Target, a DUF4327 domain-containing protein from Planktothricoides: MIQKVAHPMVKFQRQVRSLVESNVIKPSDSLWKIAFLYRDDWSHWKKELEEFDFTMRDPISELLAVETWEEDE

Starting binder, a nanobody: QVQLQESGGGLEQPGGSLRLSCATSGVTLRLIAMGWYRQAPGKQRELVATFIIGGFTNYADFVEGRFTISRDNAKNTVYLQMNGLRPEDTAVYYCHAIFYDSPEYDLVHYWGQGTQVTVSS

The predicted pose of the binder on its target:
């Protein structure tokens, strides 16, 4: 429990936040905007996002608003 | 490791022009974006312009069409053409780059050492 490995989405969220802070993407952009940047690796993150009920049309701000990542599916 | 080297800074008159260059070396990762930030004494660092892979660009509002960011596609080198310089453009200009580390599924950020731009009044 206390040694719980950070969920992979914590790392992804941090990456997306850094892209927003660098003005590469905007919080109002949809998640599909990120797909272009990740190229071949997007299928990995898209699968993770869908397991948390995100769609590619959801705004990046919704991703950034998640406070904890728990797998309840 | 990856190194960013800026050049092209200097002293200019109001209305003049300068061209900043930022070259990368030691690159083994895929480029996501390169850009320019600036910091004047006593102020926070602020974005000037960003070049995003795929040819997209972003500019801060204060640029007002005076600066143009561009990239040499044959190398990871970005330029900032600065026209219509004003005294308030006086600052240290920093190159910034974001790369994607596919084996680590992570982004890596790099910063240059900065180049001084001074516009005399």
């Amino acid at each position: 429990m206390i040694q719980k490995v950070a969920h992979p989405m914590v790392k992804f969220q941090r990456q997306v936040r850094s892209l927003v802070e660098s003005n590469v993407i905007k919080p109002s952009d949809s998640l599909w905007k990120i797909a272009f940047l990740y190229r071949d690796d997007w299928s990995h993150w898209k699968k993770e996002l869908e397991e948390f009920d995100f769609t590619m049309r959801d705004p990046i701000s919704e991703l950034l608003a998640v406070e904890t990542w728990e797998e309840d599916e | 490791q990856v190194q960013l080297q800026e050049s092209g800074g200097g002293l200019e008159q109001p209305g003049g022009s300068l061209r900043l260059s930022c070259a990368t070396s030691g690159v083994t990762l895929r480029l996501i974006a390169m850009g320019w930030y600036r910091q004047a004494p006593g102020k926070q660092r602020e974005l000037v312009a960003t070049f995003i892979i795929g040819g997209f660009t972003n500019y801060a509002d204060f640029v007002e069409g005076r600066f143009t960011i561009s990239r040499d596609n044959a190398k990871n080198t970005v330029y900032l053409q600065m026209n219509g310089l004003r005294p308030e453009d006086t600052a240290v200009y920093y190159c910034h780059a974001i790369f994607y580390d596919s084996p680590e599924y992570d982004l890596v950020h790099y910063w240059g050492q900065g180049t001084q731009v001074t516009v005399s009044s």

The site spans the target's helical residues from K11 to S22 and from F36 to W45, plus loop residues N23, V24, R39 and D40. The binder meets it mainly through its three variable loops, CDR1 to CDR3. Numbering runs sequentially along each chain, without an antibody scheme.

All structures and binding effects here come from computation, and none is measured. Each round modifies the reference, the best design so far, initially the starting binder.

## Round 1: position 58

Computationally, the binder carrying N to G at position 58 binds comparably to the reference, which stays. In CDR2, N58 hydrogen-bonds to the backbone of target N23, while glycine makes no lasting contact. That bond seems dispensable.

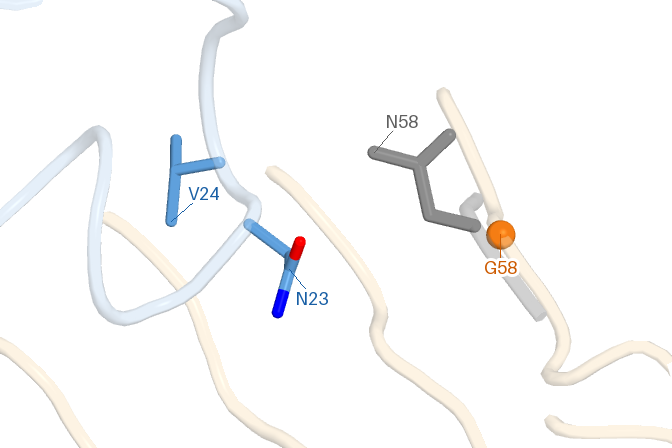
N to G at position 58 near target N23 and V24, with the old side chain gray, the new orange and target residues blue. Each close-up shows one of several predicted models, with close polar atoms joined by dashes; only those that persist from model to model count as bonds in the text.

## Round 2: positions 104 and 105

In simulations, the variant with E to L at position 104 and Y to L at position 105 is predicted to bind more favorably and becomes the reference. Both CDR3 positions keep their backbone hydrogen bonds, to target K11 and Q15 respectively. Like the tyrosine, L105 rests against target D41, H44 and W45, so an aromatic ring seems unnecessary. Binder D106 gains packing against target Q15. Neither leucine can be credited separately.

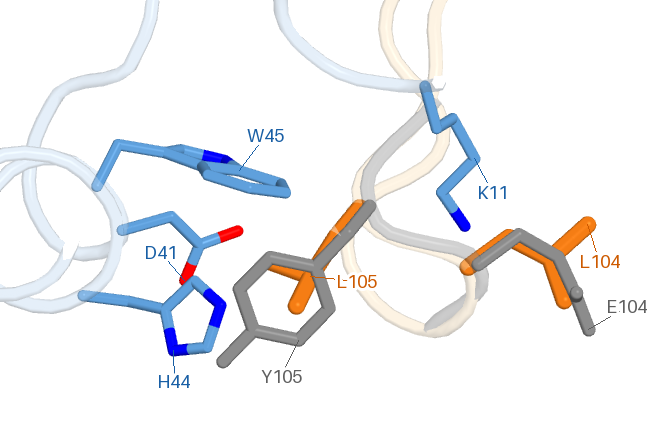
The leucine replacements at 104 and 105, with target K11, D41, H44 and W45.

## Round 3: position 32

With I to E at position 32, the modelled binder appears to hold the target much less tightly. This CDR1 residue still touches target L37 and adds a salt bridge to target R39, but binder R30 and N58 lose hydrogen bonds. Placing a charge against leucine probably costs more than the bridge repays.

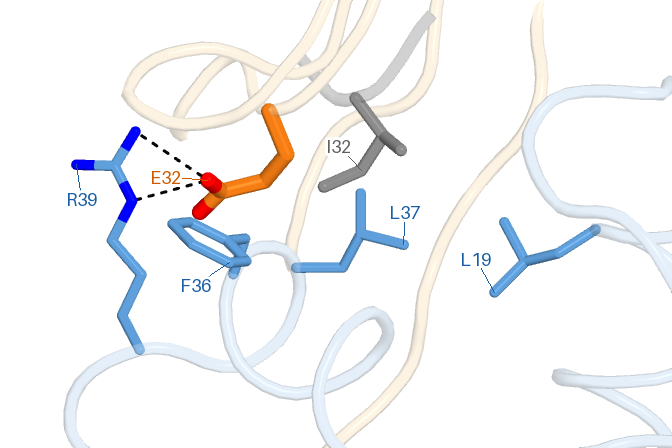
I to E at position 32, with target L19, F36, L37 and R39.

## Round 4: position 98

Against the reference, I to N at position 98 is predicted to make a far poorer binder. Either CDR3 side chain only grazes target L19, S22 and V24, so direct contacts explain little. A polar amide may be poorly accommodated beside this largely hydrophobic patch.

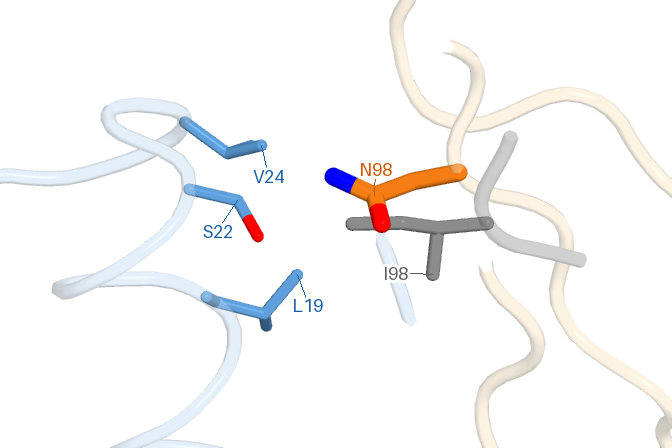
I to N at position 98, with target L19, S22 and V24.

## Round 5: position 106

The computed verdict on D to H at position 106 is sharply reduced binding. In CDR3, D106 lies against target K11 and Q15 and hydrogen-bonds to the latter. Histidine merely brushes that glutamine, suggesting that the ring cannot reproduce aspartate's close fit.

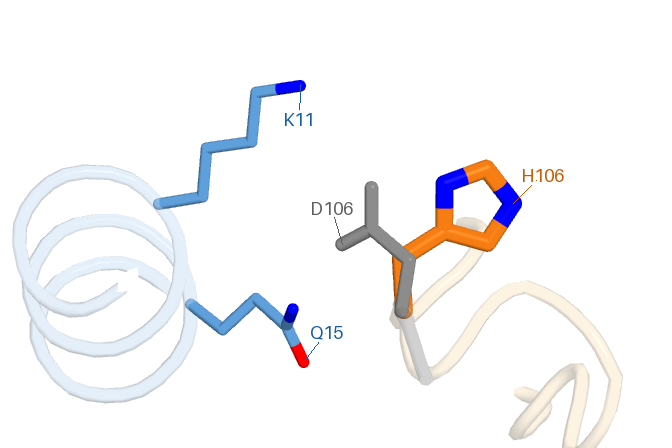
D to H at position 106, with target K11 and Q15.

## Round 6: position 30

Computationally, the binder carrying R to F at position 30 binds less well than the reference. Phenylalanine keeps this CDR1 position against target R39 and removes a pairing of positive charges, but loses arginine's hydrogen bond to the backbone of target L37. Hydrogen bonding may matter more here than relieving repulsion.

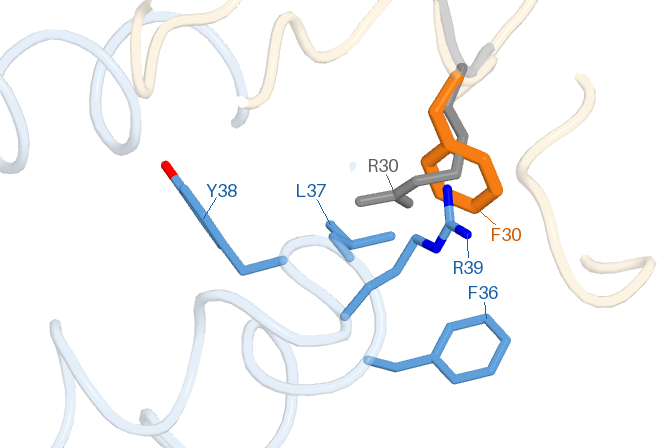
R to F at position 30, with target F36, L37, Y38 and R39.

## Round 7: positions 34 and 59

In simulations, the variant with M to E at position 34 and Y to S at position 59 is predicted to bind more favorably and becomes the reference. These positions, in CDR1 and CDR2, make no sustained target contact before or after. The interface therefore does not explain the gain, which belongs to the pair.

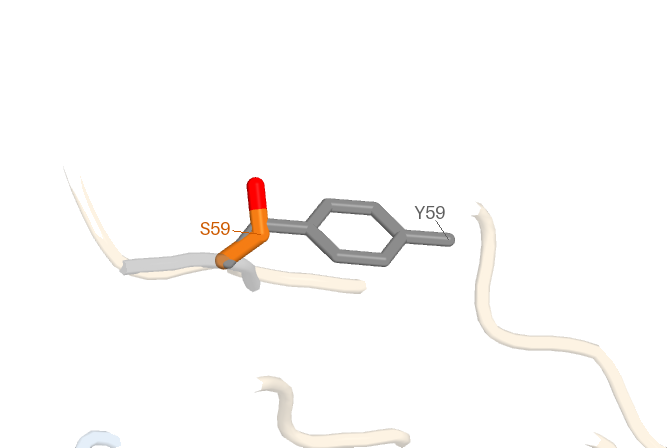
Y to S at position 59, with no target residue near enough to draw.

## Round 8: positions 33 and 52

With A to K at position 33 and I to T at position 52, predicted binding is much weaker. The original residues, in CDR1 and CDR2, both sit against target V24. Lysine keeps contact, threonine nearly loses it, and binder T50 and N58 lose backbone bonds to target S22 and N23. The valine probably prefers nonpolar neighbors, though either replacement could be responsible.

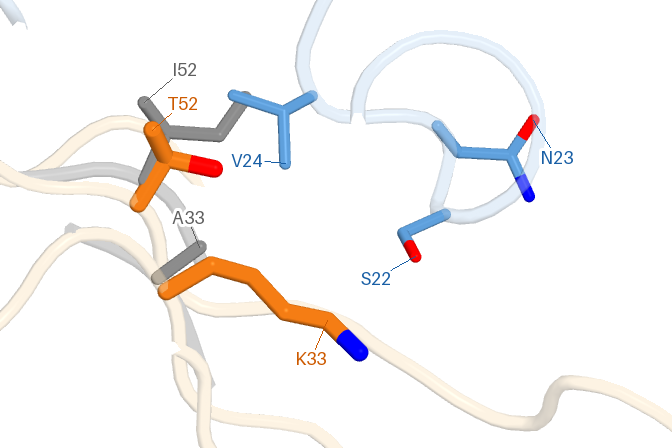
A to K at 33 and I to T at 52, with target S22, N23 and V24.

## Round 9: positions 50 and 107

Together, T to Q at position 50 and L to N at position 107 are predicted to leave binding about unchanged, so the reference stays. In CDR2, glutamine preserves threonine's bond to the backbone of target S22. In CDR3, leucine packs against target Q15 and L19. Asparagine keeps the latter contact and hydrogen-bonds to target Y38 and the Q15 backbone, perhaps compensating for reduced packing.

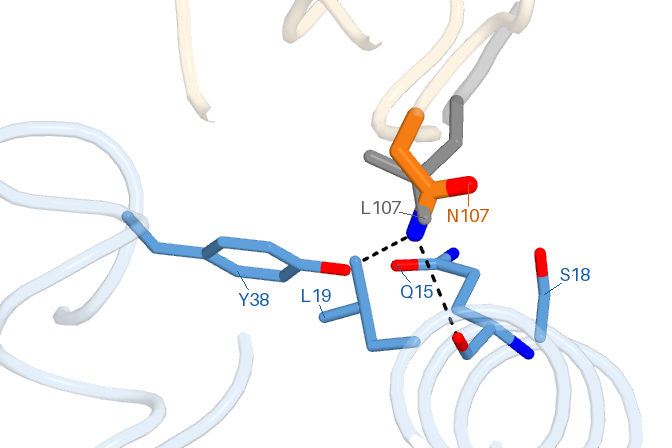
L to N at position 107, with target Q15, S18, L19 and Y38.

## Round 10: position 103

The computed verdict on P to A at position 103 is improved binding, making this the reference. Neither residue holds a target contact, but removing proline's constraint may let CDR3 settle differently. Binder R30 trades its bond to target L37 for a salt bridge with target D41, which binder Y100 stops hydrogen-bonding to and L105 stops packing against. Binder F56 and I98 gain packing against target F36 and L19, respectively.

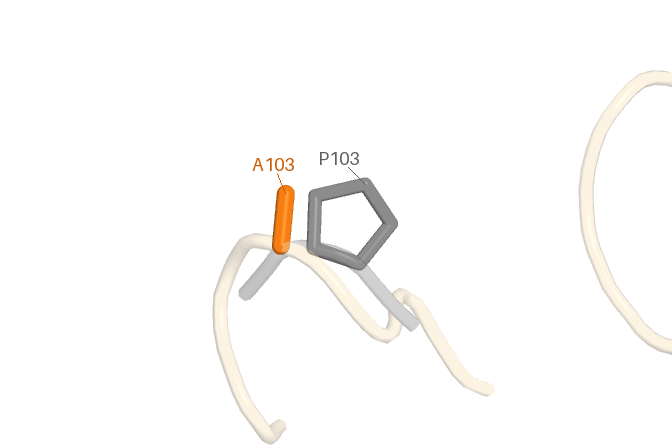
P to A at position 103, with no target residue near enough to draw.

## Round 11: positions 53 and 107

Computationally, the binder carrying I to D at position 53 and L to S at position 107 binds far less well. In CDR2, position 53 exchanges packing on target L37 for a salt bridge with target R39. Serine gives up leucine's packing against target Q15, L19 and Y38, and binder S102 and D106 lose hydrogen bonds. Lost nonpolar contact at either position could explain the drop.

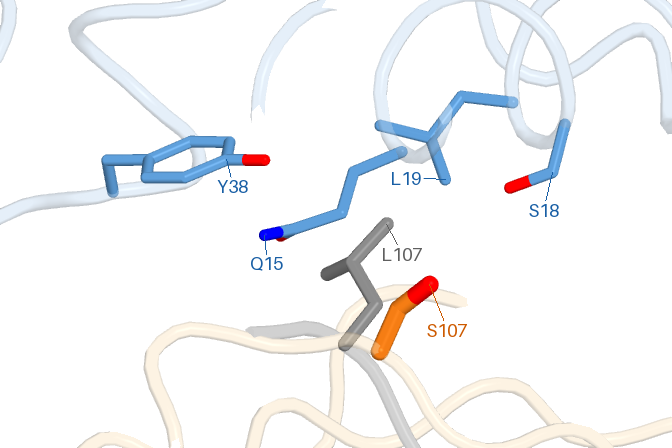
L to S at position 107, with target Q15, S18, L19 and Y38.

## Round 12: positions 32 and 104

In simulations, the variant with I to T at position 32 and L to G at position 104 is predicted to bind much less favorably. Threonine still touches target L37, and glycine retains the backbone bond to target K11. However, binder R30 loses its salt bridge, and A33 and I98 lose packing. Added polarity at 32 or a looser CDR3 could be responsible.

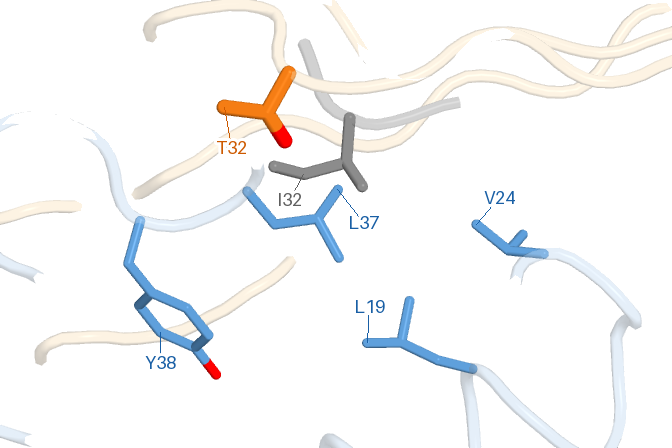
I to T at position 32, with target L19, V24, L37 and Y38.

## Round 13: position 106

With D to E at position 106, the modelled binder appears to hold the target much less tightly. The longer acid forms salt bridges with target K11 and R14 but abandons both packing and hydrogen bonding with target Q15. As with histidine, losing the fit to that glutamine seems costly, and charge pairing does not compensate.

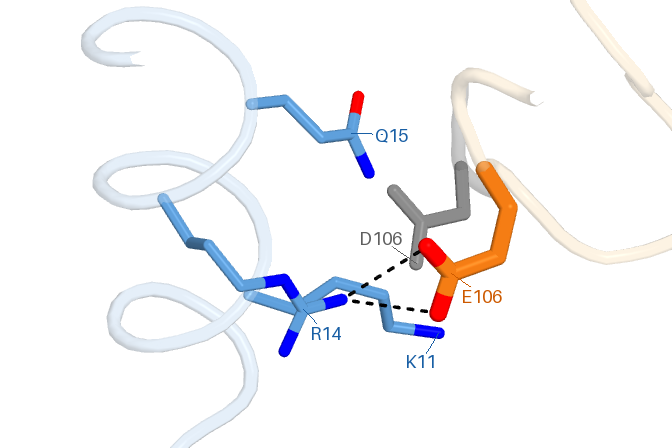
D to E at position 106, with target K11, R14 and Q15.

## Round 14: positions 52 and 102

Against the reference, I to L at position 52 with S to H at position 102 is predicted to make a poorer binder. Leucine still meets target V24, while histidine keeps serine's hydrogen bond to target D41 and adds packing there. Binder R30 loses its bridge to that aspartate, and binder Y100 switches its hydrogen bond from target W45 to D41. Crowding is possible, but the replacements' effects cannot be separated.

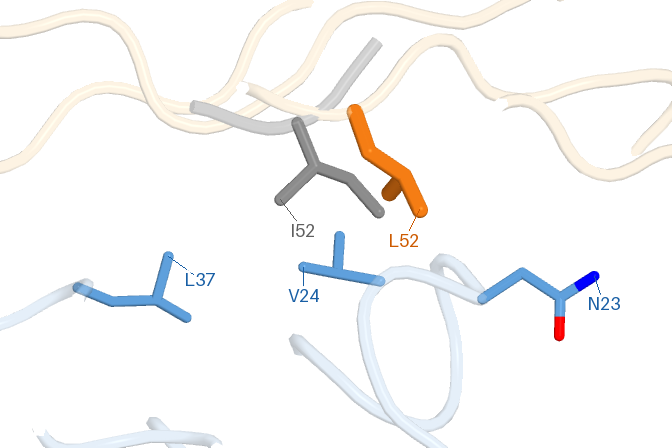
I to L at position 52, with target N23, V24 and L37.

## Round 15: positions 105 and 106

The computed verdict on L to P at position 105 with D to N at position 106 is greatly reduced binding. Proline loses packing on target H44, and its backbone bond moves from target Q15 to K11. Asparagine packs like aspartate but lacks its charge and its hydrogen bond to target Q15. Either replacement may unseat this stretch of CDR3.

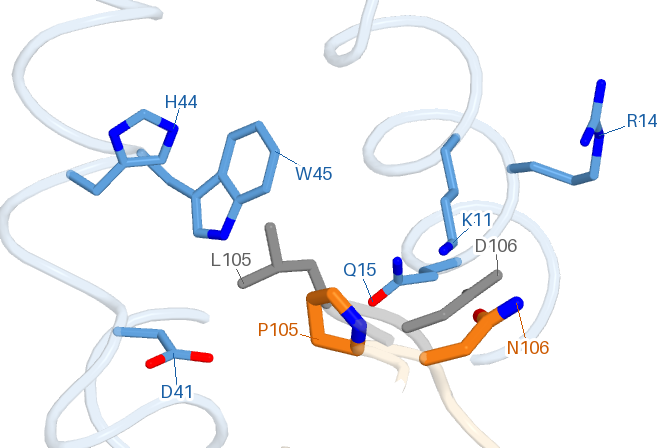
L to P at 105 and D to N at 106, with target K11, R14, Q15, D41, H44 and W45.

## Round 16: positions 104 and 105

Computationally, the binder carrying L to E at position 104 and L to P at position 105 binds far less well. Glutamate loses the backbone bond to target K11. Proline's backbone bonds to target K11 and Q15, but packing on target H44 again disappears. Since glutamate made its bond in the starting binder, distortion by proline is plausible, though never tested alone.

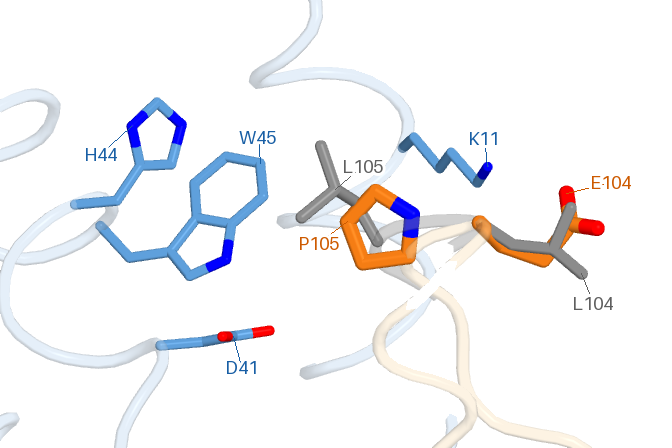
L to E at 104 and L to P at 105, with target K11, D41, H44 and W45.

## Round 17: positions 100 and 106

In simulations, the variant with Y to F at position 100 and D to E at position 106 is predicted to bind much less favorably. Phenylalanine keeps CDR3's packing on target Y38 and D41 but lacks tyrosine's hydrogen bond to target W45. Glutamate again trades target Q15 for a salt bridge with target K11. Because it causes a large predicted loss alone, the value of tyrosine's hydroxyl remains unknown.

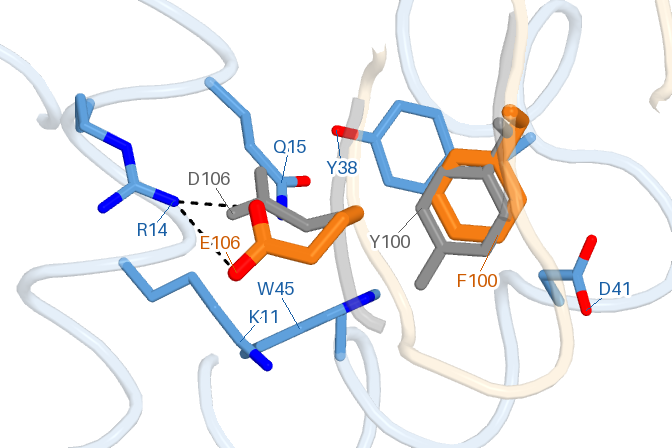
Y to F at 100 and D to E at 106, with target K11, R14, Q15, Y38, D41 and W45.

## Round 18: position 32

With I to V at position 32, the modelled binder appears to hold the target less tightly. Valine still contacts target L37, but binder R30 loses its salt bridge and I98 its packing on target L19. The loss is milder than with glutamate, suggesting that both nonpolar character and size matter.

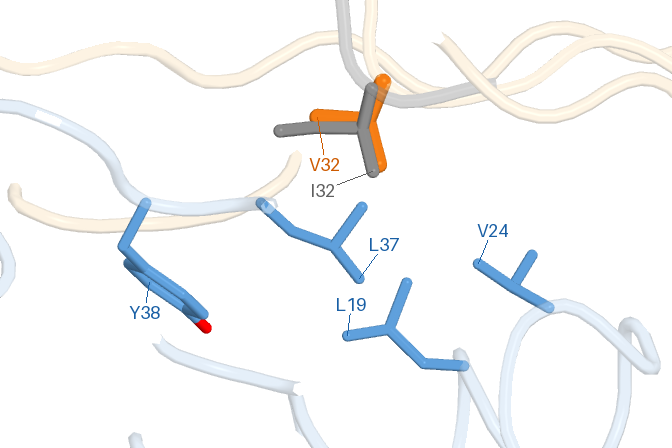
I to V at position 32, with target L19, V24, L37 and Y38.

## The final design

The best design is the reference from round 10: QVQLQESGGGLEQPGGSLRLSCATSGVTLRLIAEGWYRQAPGKQRELVATFIIGGFTNSADFVEGRFTISRDNAKNTVYLQMNGLRPEDTAVYYCHAIFYDSALLDLVHYWGQGTQVTVSS

It carries E to L at 104, Y to L at 105, M to E at 34, Y to S at 59 and P to A at 103. It has a confidently modelled interface and is predicted to bind far better than the start.

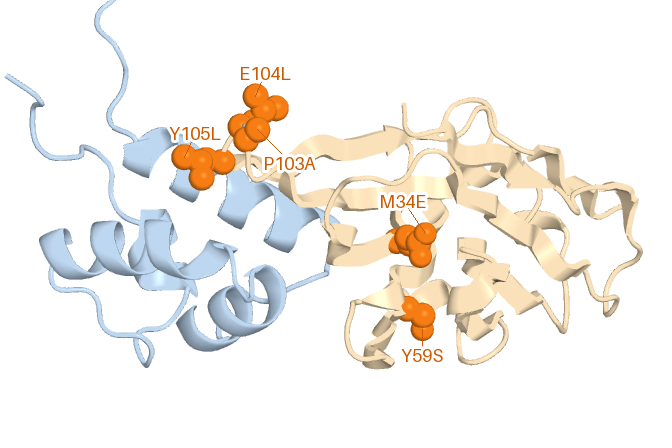
The final complex, with the target pale blue, the binder pale orange and side chains differing from the start as orange spheres.

## What the target wants

The predictions favor nonpolar cover for target L19, V24 and L37. Single replacements support isoleucine at binder positions 32 and 98, while paired ones tentatively support keeping A33, I52 and I53. They also favor a short acid at 106, fitted to target Q15, and arginine over phenylalanine at 30.

In CDR3, the preferred model has alanine at 103 and leucines at 104 and 105, whose backbones bond to target K11 and Q15. Binder Y100 and S102 engage the region around target D41, although neither is tested alone. Position 107 seems to need enough reach to meet target L19, whereas the side chain at 58 appears optional.

The predictions argue against bulkier residues at 106, probably against proline at 105, and against giving up a close fit for a salt bridge to target K11, R14 or R39.